Fitting a minibinder to an amidase, round by round

How does a small helical protein get a grip on a surface that mixes nonpolar side chains, charges and exposed loop backbone? Nonpolar groups favor burial, while polar groups give up water at a cost unless they find a new partner. That is the problem posed by our site on an N-acetylmuramoyl-L-alanine amidase from Acidobacteriota.

The target sequence is: MQQKWIGCASSNFRKGRHGYEPRVIVIHIVVGSLESAGMTFNDPCSAVSAHYGVGKTGEIHQFVEESDTTLHAGTVVRPTWRLLGPRVNPNYYTIGIEHEGLPQARWPEAQYRASSTLVQEIANRWHIPLDRDHVIMHREIRASKTCPGSVDMDRLIAAANSATVIAVVGAPPV

The starting binder, 76 residues long, is: DEPAWLDDYRIASRLFRRAPPRARRIGDDALREFLRGDPNDANFELMLHSLARRPEVQEALRNPDFRREFSQLLFQ

This is the structural model for those sequences.
Amino acid sequence: MQQKWIGCASSNFRKGRHGYEPRVIVIHIVVGSLESAGMTFNDPCSAVSAHYGVGKTGEIHQFVEESDTTLHAGTVVRPTWRLLGPRVNPNYYTIGIEHEGLPQARWPEAQYRASSTLVQEIANRWHIPLDRDHVIMHREIRASKTCPGSVDMDRLIAAANSATVIAVVGAPPV
Amino acid sequence: DEPAWLDDYRIASRLFRRAPPRARRIGDDALREFLRGDPNDANFELMLHSLARRPEVQEALRNPDFRREFSQLLFQ
């Protein structure tokens, strides 16, 4: 998987995680380009950031180290996420992944493949279960958002659980 | 019972009320048009991103406080 380090303005993330570790992956969309999201995260006045961005063609940009806290979850509003920690800012124990796209657009195949691979790698690094309790939509934290739009979360998680999906595609019929 | 976009609508309304007059007019018009059209979560998100591209809003974004609040509205 090819990743490119972009970085982030130091004012838009926090060193460390206040004693927490990543336990959950949060899926976002960004309306606009992956490049414009990176410009926003590197604007010292924006006060927003995420750990990764995944483009429509499968490119992956990294903005912040996974051991550091990004400002991606926003204010908790009418949460539907079952495992939300009491009185703990979700940013401290979550990883935010932005995805290039429009709210109602389907993700291209290349974007699903890149995101599922990235999700699997992150989950392996931090021992995060690959299920809907630990790989969640942004709107499950903040119901006022439509983010991440029409993404098929079950498909994403199924692909992330299948490390051999790529090899199976190449297997001849018996 | 409340639409998901309603909280963010209230935030956007307060933010643009404090904006310079040209940006305030653009924001007020966009919010009004949103309500008169098909008010749903997807259209609210698209309205916000369209506002970000307006020259009058770009000028308001030069103010660090407005930029911070507007960026948070877009991304959070």
């Amino acid at each position: 998987m090819q990743q490119k380090w972009i970085g982030c303005a130091s004012s838009n993330f926090r060193k460390g995680r206040h004693g927490y570790e990543p336990r959950v992956i949060v899926i976002h969309i960004v309306v606009g380009s992956l490049e414009s999201a990176g410009m926003t995260f590197n604007d010292p006045c924006s006060a927003v950031s995420a750990h990764y961005g995944v483009g429509k063609t499968g490119e992956i940009h990294q903005f912040v180290e996974e051991s550091d806290t990004t400002l991606h979850a926003g204010t908790v509003v009418r949460p539907t996420w079952r495992l939300l920690g009491p009185r703990v800012n979700p940013n401290y124990y979550t990883i935010g992944i932005e995805h290039e796209g429009l709210p109602q657009a389907r993700w291209p195949e290349a974007q699903y493949r890149a995101s599922s691979t990235l999700v699997q790698e992150i989950a392996n690094r931090w021992h995060i279960p690959l299920d809907r309790d630990h790989v969640i939509m942004h709107r499950e934290i903040r119901a006022s958002k439509t983010c991440p739009g029409s993404v098929d979360m079950d498909r994403l998680i199924a692909a992330a659980n299948s490390a051999t999906v790529i090899a199976v595609v190449g297997a001849p019929p018996v | 019972d409340e639409p998901a976009w309603l909280d963010d609508y209230r935030i956007a309304s307060r933010l643009f009320r404090r904006a310079p007059p040209r940006a305030r007019r653009i924001g007020d018009d966009a919010l009004r048009e949103f309500l008169r059209g098909d008010p749903n979560d997807a259209n609210f998100e698209l309205m916000l991103h369209s506002l970000a591209r307006r020259p009058e809003v770009q000028e308001a974004l030069r103010n660090p406080d407005f930029r911070r609040e507007f960026s948070q509205l877009l991304f959070q």

Every structure and binding outcome here is computed, and none is measured. Each round makes substitutions in the best binder so far, the working design, and is compared with it. At the outset, the model cannot place the binder on the target with confidence.

Q: In deciding what to keep, should we expect E45A/L73Y to bind worse than the starting design?

A: Yes, it is predicted to bind worse. The binder loses a charge in helix 3 and gains an aromatic ring in helix 5. Neither version docks convincingly, so contacts cannot tell us why. We keep the starting design.

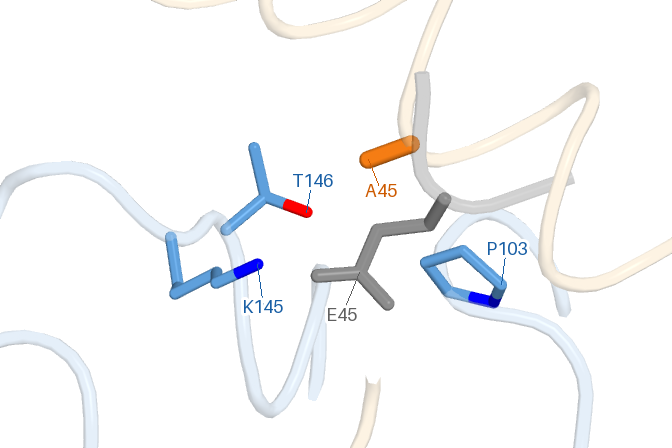
E45A near target P103, K145 and T146, with the old side chain gray, the new one orange and target residues blue, as in all the close-ups. Dashes in these pictures mark polar contacts in a single prediction; the description keeps to bonds found in a majority of the models.

Q: Does D8R/L73F impair binding?

A: No, predicted binding is about the same. Reversing a charge in helix 1 and putting phenylalanine in helix 5 leaves the binder's placement uncertain. The starting design stays.

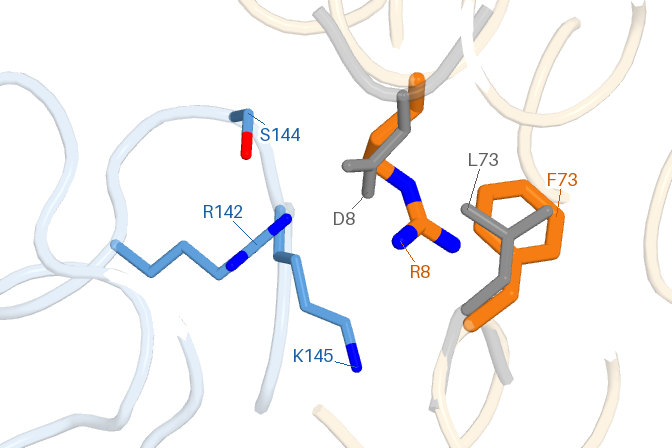
D8R/L73F with target R142, S144 and K145.

Q: What is the likely effect of D41P?

A: A predicted gain in binding. The binder now has a credible pose, with its P41, in helix 3, resting against target T146. Proline removes a charge and restricts the backbone, which may help set the start of this helix against the target. With only one substitution, the credit is clear, and this becomes the working design.

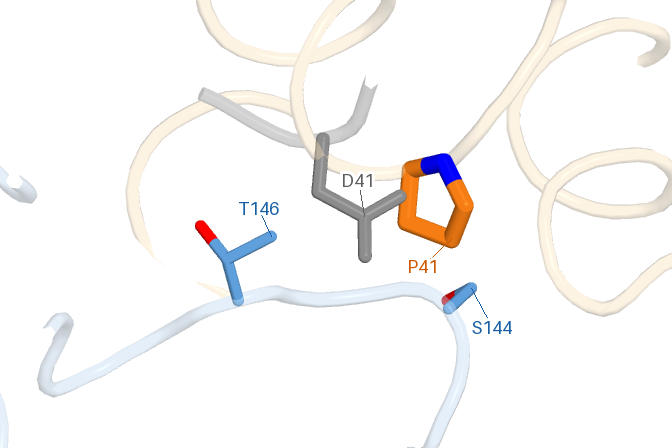
D41P with target S144 and T146.

Q: What happens to binding with E45V/F75Q?

A: It is predicted to fall sharply, and the pose becomes uncertain. In the working design, binder E45 lies against target T146, while binder F75, in helix 5, nestles among target V30, T40, F41 and V48. Polar glutamine is a poor replacement for a ring in that largely nonpolar patch. This is a plausible cause, though E45V may contribute. We discard the pair.

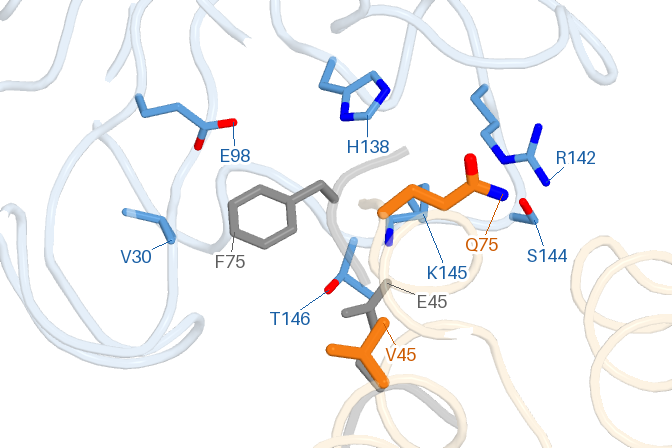
E45V/F75Q laid onto the earlier design's pose, with target V30, E98, H138, R142 and T146.

Q: Should P41A/Q72E bind worse than the working design?

A: Yes, far worse by prediction, with no reliable docking. Alanine replaces the proline that meets target T146, and glutamate puts a charge where binder Q72, in helix 5, touches target V48. Losing the helpful proline and placing an acid beside a nonpolar group could both cost something. Neither is kept.

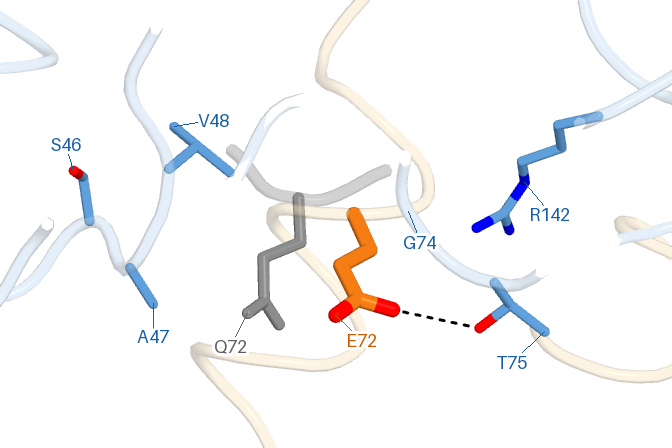
Q72E with target S46, A47, V48 and R142.

Q: Does E2M/R67H/Q76H weaken binding?

A: Yes, the model predicts weaker binding and no longer settles on a pose. Binder E2, in a loop, has no lasting contact to lose. Binder R67, in helix 5, forms a salt bridge with target D43, which a shorter, mostly neutral histidine is unlikely to preserve. The binder's terminal Q76 sits against target V48 and G74, hydrogen-bonds to the backbone of target L71, and uses its own backbone to bond to target R142. Either histidine could disturb the fit, and the working design stands.

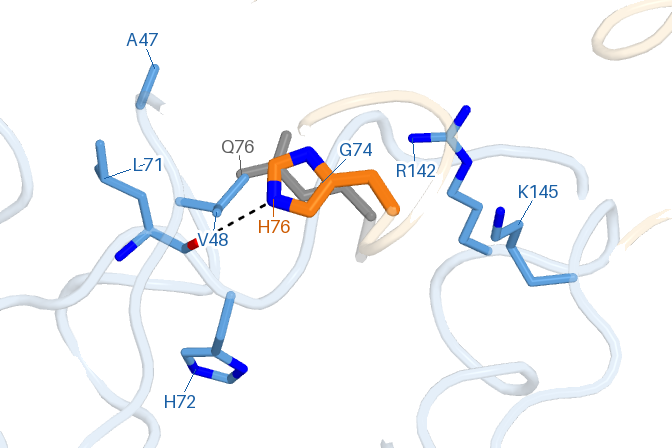
Q76H with target V48, L71, G74 and R142.

Q: What should we expect from R68N/Q76D?

A: A likely loss in computed binding, again without a trustworthy pose. Binder R68, in helix 5, leans on target A47, and asparagine has less reach. Aspartate at position 76 is shorter than glutamine and lacks its amide hydrogens, so it presumably cannot keep the bond to the backbone of target L71. We set both aside.

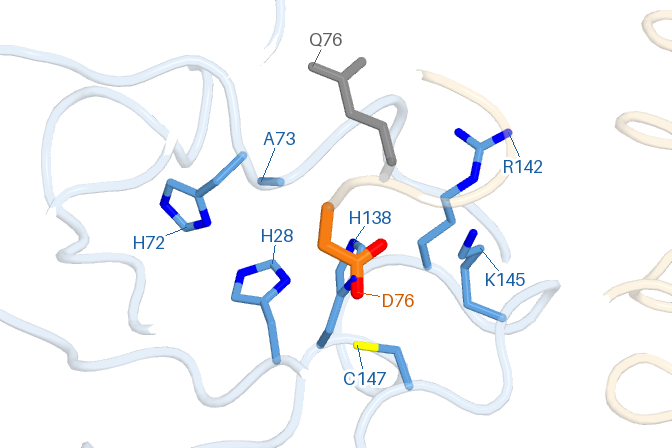
Q76D laid onto the earlier design's pose, with target H28, H72, H138, R142 and K145.

Q: Where does binding go with D8E/D38N?

A: It is predicted to go up. Binder D8, in helix 1, already makes a salt bridge with target R142 and a hydrogen bond with target S144. Glutamate keeps both and, being one carbon longer, also packs against target S144 and K145. Binder position 38, in a loop, makes no persistent contact either way. The extra reach is the visible explanation, although it is not tested alone. Both substitutions enter the working design.

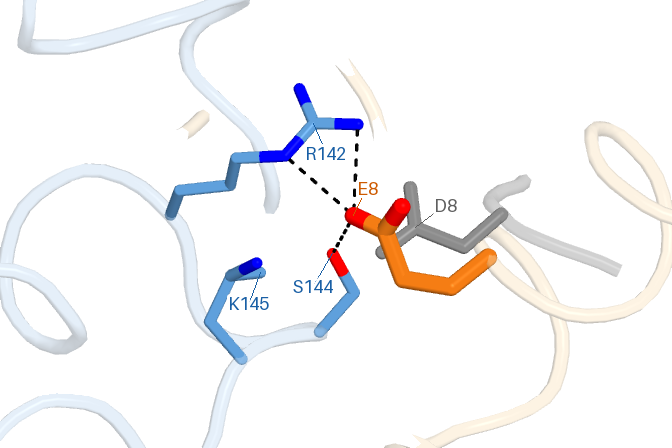
D8E with target R142, S144 and K145.

Q: Would A4D/H49F bind worse than the design we now hold?

A: Yes, the prediction is worse. Binder position 4, in a loop, only grazes target R78 and S144 before and after. Binder H49, in helix 3, both touches target V31 and hydrogen-bonds to its backbone, whereas phenylalanine can only touch it. Binder E45 gains a hydrogen bond to target T146, apparently without making up the difference. The lost bond or the new charge may be responsible, and we keep neither substitution.

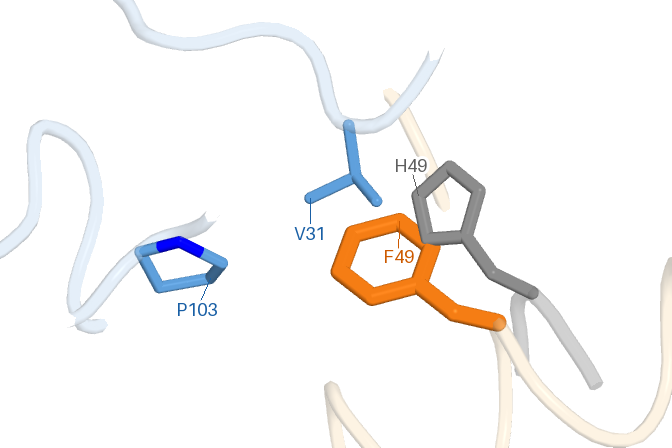
H49F with target V31 and P103.

Q: Does E45Q/Q76S harm binding?

A: Yes, modelled binding suffers and the placement becomes doubtful. Binder E45 hydrogen-bonds to the backbone of target T146, and glutamine changes its charge and bonding options. Serine at position 76 is probably too short to reproduce glutamine's contacts with target V48, L71 and G74. The working design is unchanged.

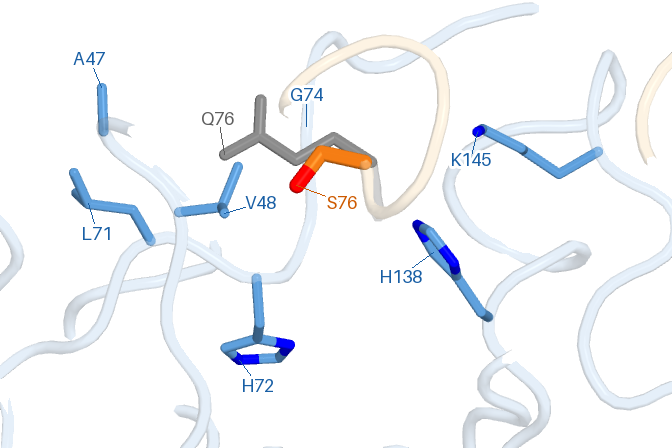
Q76S with target V48, L71, H72 and G74.

Q: What is A42P/R54K likely to do?

A: It brings a predicted gain. Binder position 42, in helix 3, meets target P103 and Q104 as either alanine or proline, and loop position 54 has no regular partner. Elsewhere, binder S71 now touches target V48, and the backbone of binder Q76 bonds to target H138. A small shift in seating may be at work, but we cannot assign it to either substitution. Both go forward.

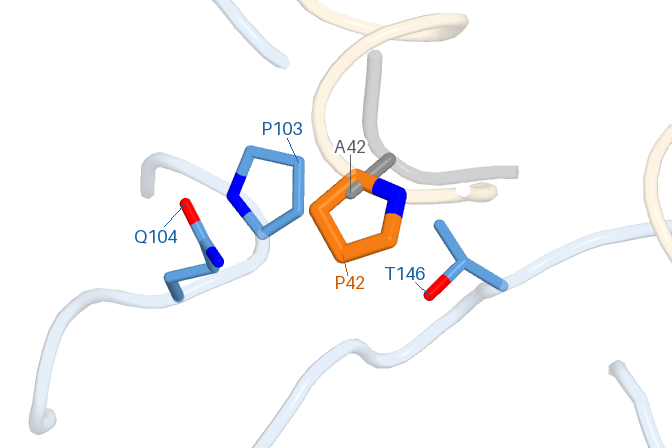
A42P with target P103, Q104 and T146.

Q: What happens to binding in the A4N/G27F variant?

A: It rises, according to the model. Binder N4 only brushes target R78, A143 and S144, and position 27, in helix 2, stays out of steady contact. Binder H49 even loses its hydrogen bond to target V31, so that bond appears dispensable. Replacing glycine can stabilize a helix, but the contacts do not explain this result. We adopt both.

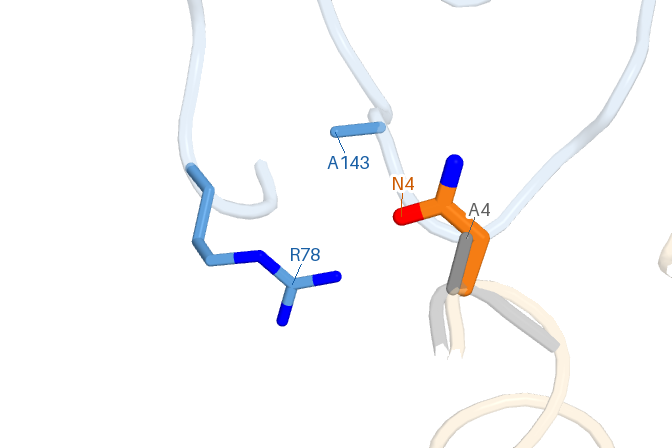
A4N with target R78 and A143.

Q: Should we expect R67I/S71L/Q72A to bind worse than the working design?

A: Yes, predicted binding is far worse, and no dependable pose remains. All three lie in binder helix 5. Isoleucine cannot keep the salt bridge from R67 to target D43. Leucine may crowd the spot where small S71 meets target S46 and V48, and alanine trims away much of the Q72 side chain that lies on target V48. Making this face greasier does not appear to make it fit, and we reject the set.

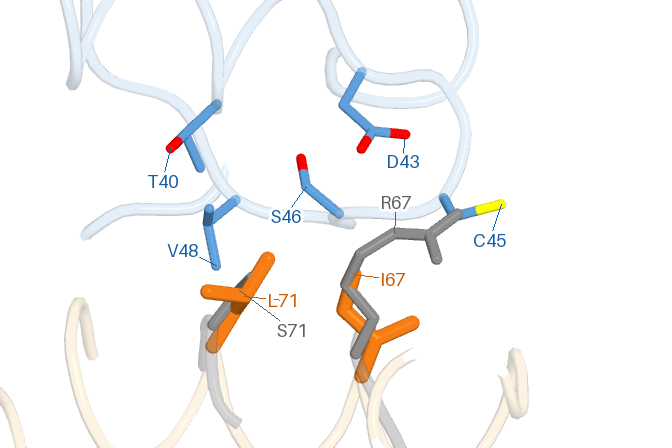
R67I and S71L with target D43, C45, S46 and V48.

Q: Does N4D/E45R/Q72E impair binding?

A: Yes, severely in the prediction, and the docking is again uncertain. Every substitution alters a charge: at the lightly touching binder position 4, at binder E45 beside target P103, and at binder Q72 on target V48. Q72E has now appeared in two large losses, which makes it a suspect, but it never appears alone. None is carried forward.

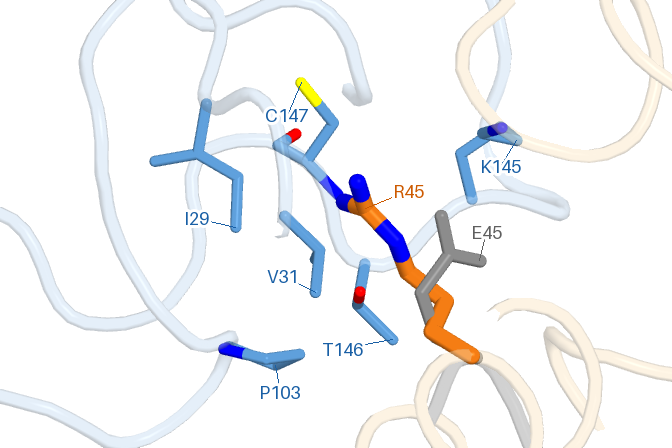
E45R laid onto the earlier design's pose, with target V31, P103, K145 and T146.

Q: What is the likely effect of L31F/P42A/D65A?

A: A gain in computed binding. Binder P42 now touches only target Q104, and returning to alanine restores contact with target P103 too. Binder positions 31, in helix 2, and 65, in helix 5, make no sustained contact, so any effect there is presumably indirect. Both directions of the swap at position 42 have accompanied gains, so neither residue is established as superior. All three are kept.

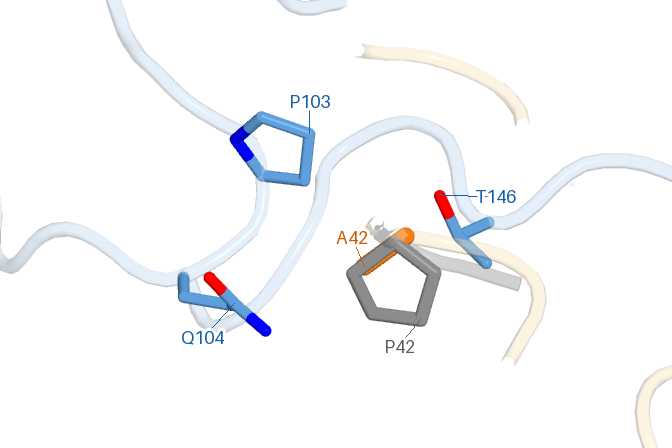
P42A with target P103, Q104 and T146.

Q: What becomes of binding with D7Y/L74Q?

A: It is predicted to increase. Binder D7, in helix 1, has a salt bridge with target R78 and touches target S144. Tyrosine gives up the bridge but packs against target V77 as well as S144. Binder position 74, in helix 5, bonds to target K145 through its backbone with either side chain, and binder A42 picks up target T146. An exposed salt bridge may be worth less than a well-placed ring, though L74Q could share the credit. We keep both.

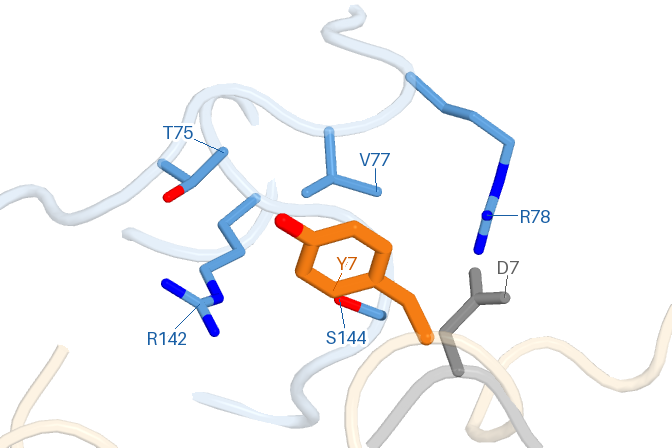
D7Y with target V77, R78, R142 and S144.

That design is the best overall, with a confident modelled interface and far better predicted binding than the start. It carries A4N/D7Y/D8E/G27F/L31F/D38N/D41P/R54K/D65A/L74Q.

Its sequence is: DEPNWLYEYRIASRLFRRAPPRARRIFDDAFREFLRGNPNPANFELMLHSLARKPEVQEALRNPAFRREFSQLQFQ

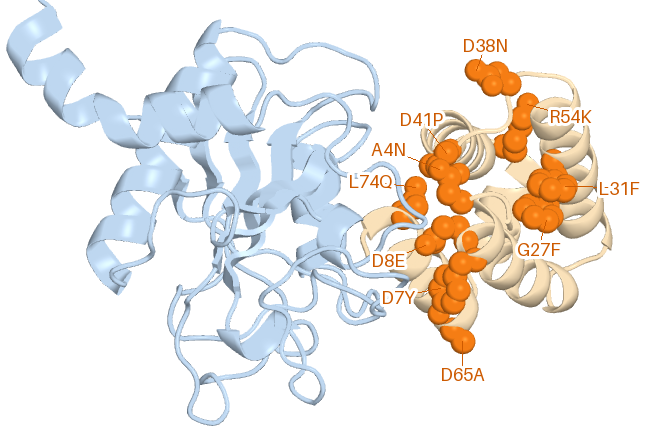
The whole final complex, with the target pale blue, the binder pale orange and side chains that differ from the start as orange spheres.

So what does this target want from a binder? The predictions favor an aromatic ring at binder position 75, among target V30, A37, T40, F41 and V48, followed by a glutamine at 76 that reaches the backbone of target A47 and L71. Along the same face, they favor arginine at 67 for target D43, a long side chain at 68 over target C45 and A47, and small S71 and neutral Q72 against target V48. The backbone of binder residues 73 and 74 holds target K145.

In binder helix 3, the best-supported choice is proline at 41 against target T146, with a compact residue at 42 and with E45 and H49 retained beside target V31. In binder helix 1, the predictions favor glutamate at 8 for target R142 and S144, and tyrosine at 7 for target V77.

They disfavor acids at binder positions 4 and 72, a polar residue at 75, bulk at 71, and the replacements tried for E45, R67 and Q76. Since those substitutions all come in combinations, each warning remains an inference.